Mutating a minibinder against a bacterial short-chain-enoyl-CoA hydratase

A tryptophan on a strand stands out at this site on a bacterial short-chain-enoyl-CoA hydratase, among nonpolar side chains, lysines and arginines. The binder is a 94-residue miniprotein. All structures and binding changes here are computed predictions, not experimental observations.

Target sequence: MTTPEPTQPSTSWTAFTVETADHVATVTLTGPGKGNAMGPDFWSELPLIFRGLDADPDVRAVVLAGSGRNFSYGLDLPAMAGEFGAVLADKAQAGPRSTFHDLILRMQDAITAVAECRKPVIAAVQGWCIGGGVDLISAADIRYASADAQFSVREVKVAIVADMGSFARLPAIIGDGHLRELALTGKDVDAEYARRIGLVNDVLPDADAVLAHAYETAAQIAANPPLVVHGIKTVLDHGRRAAADESLRYVAAWNSAFLPSEDLTEAITAVFEKRPPQFRGA

Starting binder sequence: SLLKKVKRLNPKAREELADDIEVEYEVHVQGGKEVDPDEYKKLKSFVRGEIELSQEELNEIIEGSPFPSVLLDFIEKLLSSGSDDLFDEDFDED

In silico complex, binder last:
């Protein structure tokens, strides 16, 4: 007779919406950047959201989705350009590099909050999922894709070594060899290829179907004993957490030293000028 | 037809489609694909309603792309996944 009310819709977030019903929270990327690009609000809000969901006894599983036609175009380079400026300056030394290192660590911590959430996270991917988008879904426990989904470990194409989690987490998901091919080429792969290498658990016909399937999986998880579900994730993650932390620390230090480059400046300029970059290796 | 579908979109939907086309262009250029910038600009302007194209002109832009199936798929995905809320109910009829 009565229809259940959502327990707490949140409209306070800028880069996300968060709704909970029937012990399942849905975290939806909403922008404001085109294609759900990851700007300053994404990085500040993501860890707050997932730490809150981790602590909420009414939440038993989380669905992570993208609004609109695409899941995420990755890092919003234009929106983040001010964060890179000091470290790219001609005479940048330890001060700007230390600040940049702190920025990398904070951005890593945002994605790590997803991975360390004790509630299982199911990513529902449609359209493009590139760069930071792949880093984000690598932190989820389960991934489903629509038939139109396309993936790319794209950071090499913008003169960046991926540092937000894909190198730490993807080897256990797709294996080292497939990761190396994707990361070194930056190539685009379709949903069926992603399924074949294990990046996604299954492919559904369209965006509505992938979201519905994610809710079905989340409902199954939410019907199981919550302490056991938490225990499964904790036990499976234990040995992986130490290796992931070590990998994340190393790439943060590496990028604080080497990411400032002529090629990074060229990549940023090319994005603003909407043209292909021409890399020189410096 | 694709021309008819685009002309039926309301102004908000046209701007959203133009934005998605722009990001798609940027994604392909970043990926190393050669895409004719002048034809892409025409397509974006047409979608925004800033210029008019004949069916022949639209076909030439799509065909002249280095990756015509990819560009066409992008446009069809956008139009097919759009809800009825994206169309102008006052647009003229046959």

The starting design, which is the first lead, meets the target through helix 2. Binder E24 and V27 lie against the target's tryptophan, W128, while binder D19, E22 and E26 pair with target lysines.

Trial 1. Q: If the binder takes D to E at position 20, is the complex more or less stable? A: About equally stable, by prediction, so the current lead stays. On helix 2, binder D20 only grazes target R69, whereas the longer glutamate forms salt bridges with target K34 and R69. Other contacts come and go, including a loss of packing between binder E24 and target W128, which may offset the new bridges.

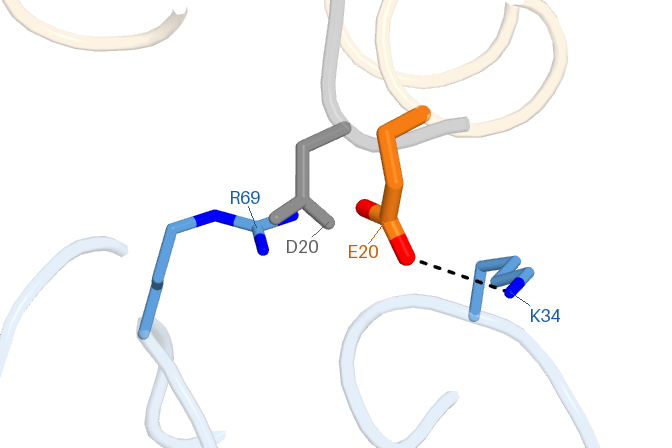
D to E at position 20, with the old side chain gray, the new one orange, and target K34 and R69 blue. In every panel, a dashed line is a polar contact in that particular model; only those that persist from model to model count as bonds in the text.

Trial 2. Q: What is the call on D to E at position 19 with Q to F at position 30: keep, cut, or indifferent? A: Cut; predicted binding worsens. Both sit on helix 2. Binder position 19 loses its salt bridge to target K34. The phenylalanine rests on target V271, giving up glutamine's hydrogen bond to target R154 and its contact with V158. Either loss could be responsible.

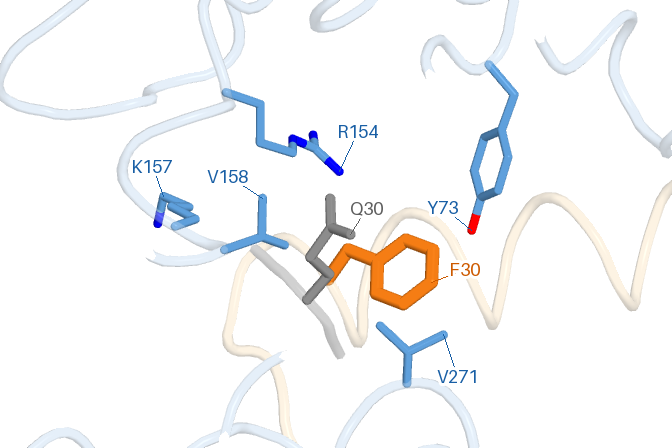
Q to F at position 30, with target R154, V158 and V271.

Trial 3. Q: How does K to T at position 77 alter the interaction with the target? A: It leaves the modelled interaction essentially unaltered and is not carried forward. From helix 5, lysine and threonine alike merely brush target R69, so there is probably little to lose.

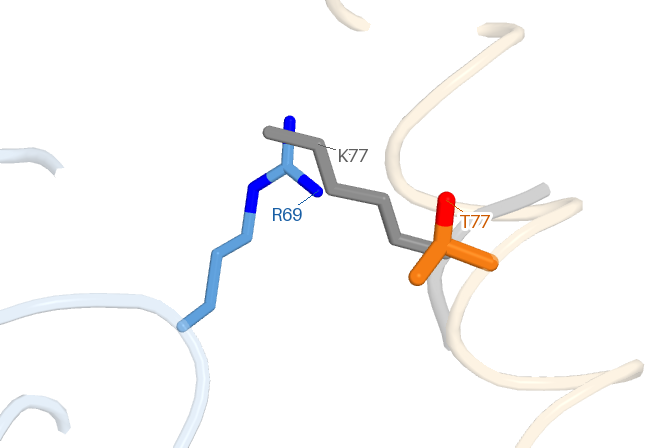
K to T at position 77 near target R69, with the old binder overlaid on the new pose.

Trial 4. Q: Does L to K at position 79 make the complex more or less stable? A: More stable in the prediction, and this becomes the current lead. Neither side chain at this helix 5 position keeps in contact with the target. Elsewhere, binder D20 settles against target R69 and binder E22 against target K34. The effect may be indirect, but the contacts do not show how it arises.

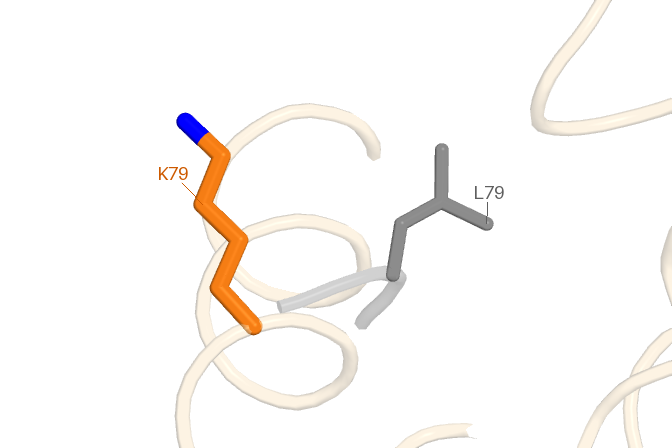
L to K at position 79, with the old binder overlaid on the new pose and no target residue near enough to draw.

Trial 5. Q: Keep, cut, or indifferent on E to F at position 26? A: Cut; binding is predicted to weaken. On helix 2, binder E26 makes a hydrogen bond to target Y73 and a salt bridge to target K274. Phenylalanine leans on target V271 and K274 but can make neither polar bond, suggesting that nonpolar contact is a poor substitute here.

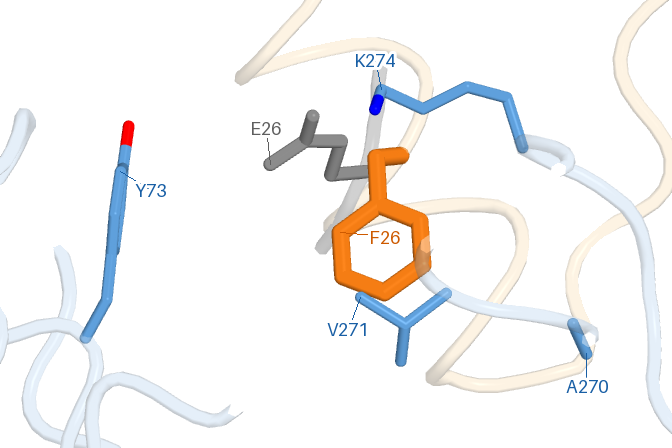
E to F at position 26, with target Y73, V271 and K274.

Trial 6. Q: What does V to A at position 29 do to the interaction? A: The computed interaction is diminished, so valine stays. Binder V29, on helix 2, nestles against R275 and P276 in a target loop. Alanine makes no lasting contact, presumably because its methyl group is too short to reach.

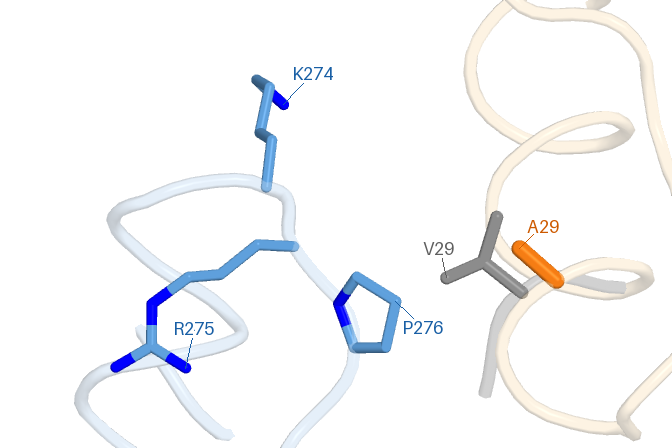
V to A at position 29, with target K274, R275 and P276.

Trial 7. Q: With D to F at position 20, would the complex gain or lose stability? A: It is predicted to lose stability, and the mutation is dropped. Both side chains touch target R69, but binder D19 and E22 no longer lie against target K34, and the salt bridge from binder E22 to target K274 disappears. Since glutamate is tolerated at position 20, this basic patch seems to prefer an acid.

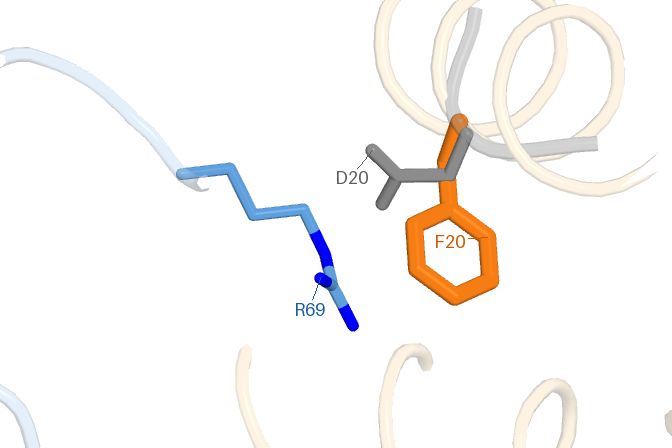
D to F at position 20 beside target R69, with the old binder overlaid on the new pose.

Trial 8. Q: What is the call on D to Y at position 19 with E to W at position 22? A: Cut; modelled binding is far worse. In the current lead, both acids touch target K34, and binder E22 pairs with target K274. Neither aromatic holds on to the target, and binder Y25 and V29 lose contacts with the target's K274 to P276 stretch. Lost charge pairing is a plausible cause, though the two mutations cannot be separated.

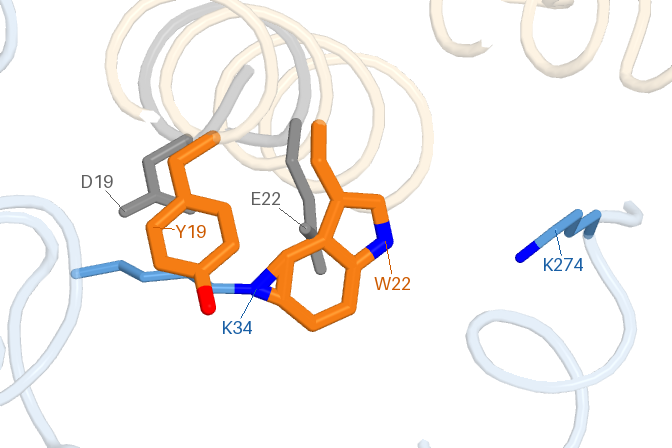
D to Y at position 19 and E to W at position 22, with target K34 and K274.

Trial 9. Q: How do E to Q at position 24 and G to D at position 31 together alter the interaction? A: The predicted interaction is greatly diminished, and the current lead stands. Beforehand, binder E24 forms a salt bridge with target R69 and a hydrogen bond with target W128, while binder G31, further along helix 2, skims target R154 and K157. The variant cannot be placed reliably, so its contacts are unknown. Removing the charge at 24 or crowding at 31 might be the reason.

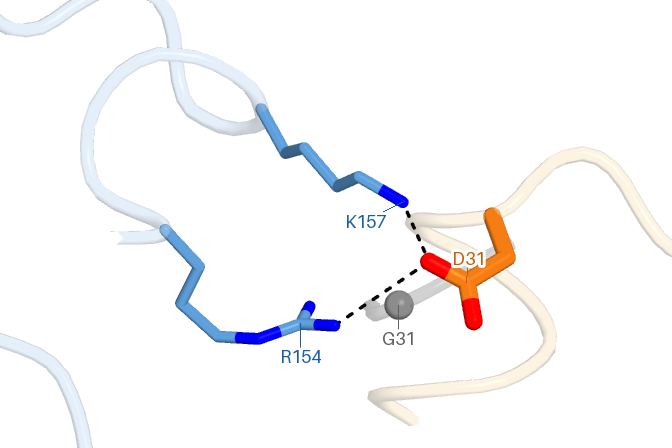
G to D at position 31, with target R154 and K157.

Trial 10. Q: Is the complex more or less stable with Q to E at position 30? A: About equally stable in the model, so glutamine remains. Glutamate still lies against target R154 and V158, with a salt bridge to that arginine replacing the hydrogen bond. The similar shape seems to serve equally well with or without charge.

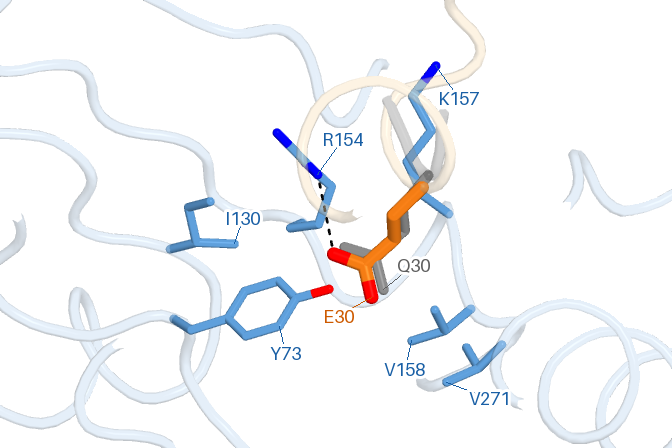
Q to E at position 30, with target R154, K157 and V158.

Trial 11. Q: Keep, cut, or indifferent on H to N at position 28? A: Keep; predicted binding improves, making this the current lead. On helix 2, binder H28 presses against target W128, which the smaller asparagine hardly reaches. Less contact does not itself explain a gain, though the histidine ring may fit awkwardly there.

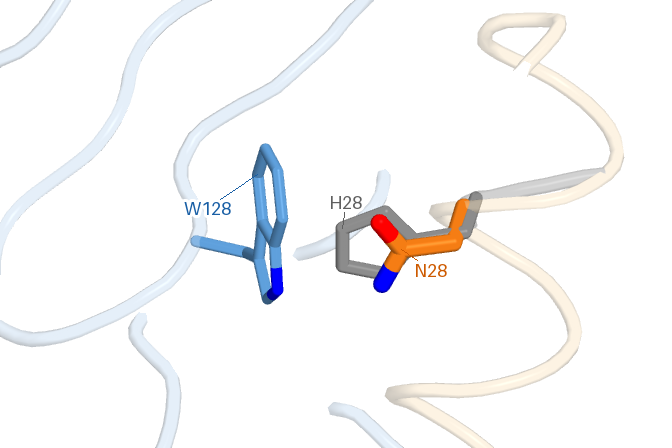
H to N at position 28, with target W128.

Trial 12. Q: What happens to the interaction with P to R at position 68 and K to R at position 77? A: The modelled interaction is enhanced, and both helix 5 mutations enter the current lead. Binder position 68 has no persistent target contact before or after. Binder K77 has none either, but arginine there reaches target G68 and R69. Its broad guanidinium group may suit that loop, yet replacing proline could also help the helix, so the credit belongs to the pair.

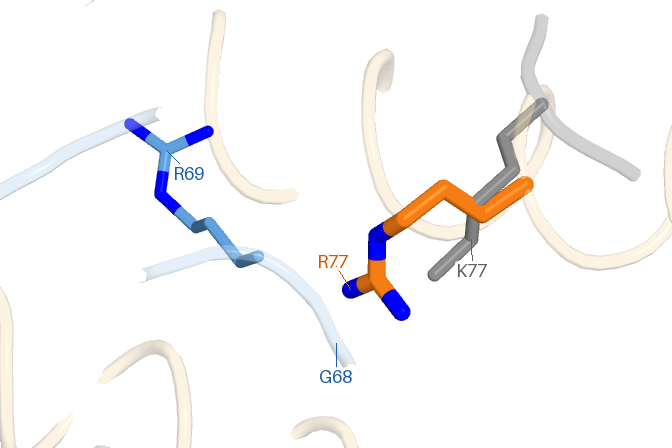
K to R at position 77, with target G68 and R69.

Trial 13. Q: If the binder takes E to R at position 24 and R to K at position 77, is the complex more or less stable? A: Far less stable, by prediction, and neither is kept. In the current lead, binder E24 bonds to target R69 and W128, and binder R77 rests on target G68 and R69. No trustworthy pose emerges for the variant. Repulsion between binder R24 and target R69 is a reasonable guess, but the return to lysine may contribute.

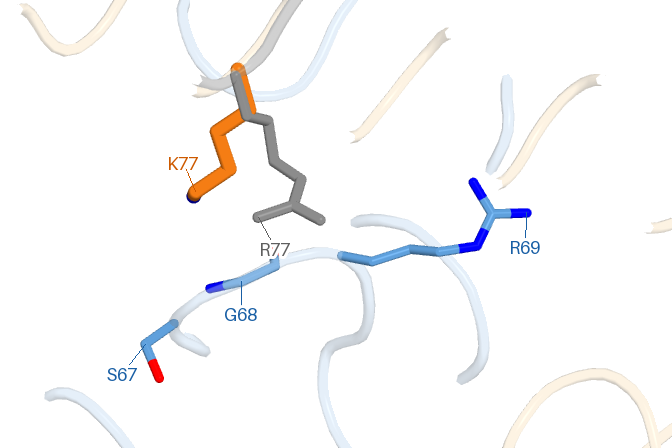
R to K at position 77 near target S67, G68 and R69, with the variant overlaid on the earlier pose.

Trial 14. Q: What is the call on V to F at position 27 with G to W at position 31? A: Cut; computed binding worsens sharply. Binder V27 fits against target Y73, W128 and I130, whereas phenylalanine meets target A37 and Y73. Where glycine made only slight contact, tryptophan takes over target I130 and the backbone hydrogen bond to target R154. The binder shifts, and its E24 loses the hydrogen bond to target W128. Together the rings appear too bulky for the original fit.

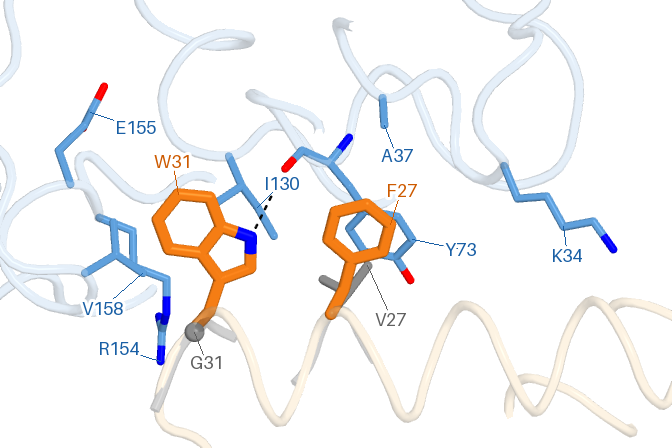
V to F at position 27 and G to W at position 31 near target A37, Y73, I130 and R154, with the old binder overlaid on the new pose.

Trial 15. Q: How does E to I at position 24 alter the interaction? A: The predicted interaction is greatly diminished, so glutamate stays. Isoleucine loses the salt bridge to target R69 and the hydrogen bond to target W128, which it now scarcely meets. Binder D20, E22 and R77 also lose contacts. This single mutation suggests that glutamate's polar bonds help seat the whole helix.

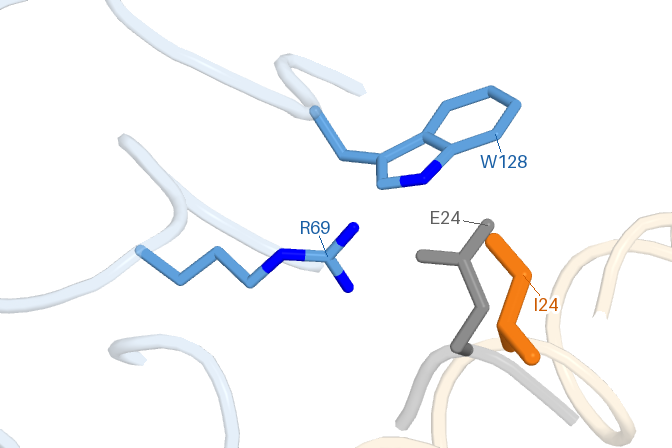
E to I at position 24, with target R69 and W128.

The best design overall comes from trial 12 and is predicted to bind far better than the start, with a confidently modelled interface. It carries H to N at position 28, P to R at position 68, K to R at position 77 and L to K at position 79.

Final binder sequence: SLLKKVKRLNPKAREELADDIEVEYEVNVQGGKEVDPDEYKKLKSFVRGEIELSQEELNEIIEGSPFRSVLLDFIERLKSSGSDDLFDEDFDED

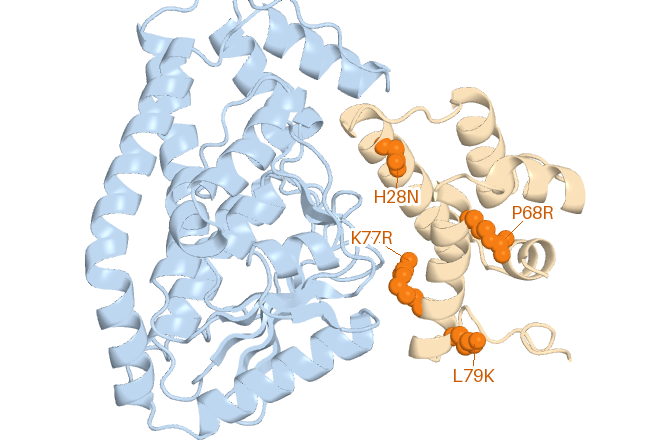
The final complex, with the target pale blue, the binder pale orange and the side chains that differ from the start as orange spheres.

The predictions favor a binder whose helix 2 offers acids to the target's basic residues. The clearest case is binder E24, which links target R69 and W128. Glutamate at 26 and either acid at 20 are also favored, as are binder D19 and E22, though these two are only changed in double mutants. Compact nonpolar side chains supply the packing: binder V27 against target Y73, W128 and I130, and binder V29 against target R275 and P276. Binder position 30 accepts glutamine or glutamate beside target R154, and position 28 does better with asparagine than histidine. On helix 5, the predictions favor lysine at 79 and the arginine pair at 68 and 77, of which only 77 steadily touches the target. They disfavor trading the interface acids for nonpolar or aromatic side chains, shortening position 29 to alanine, and placing large rings at 27 and 31 together.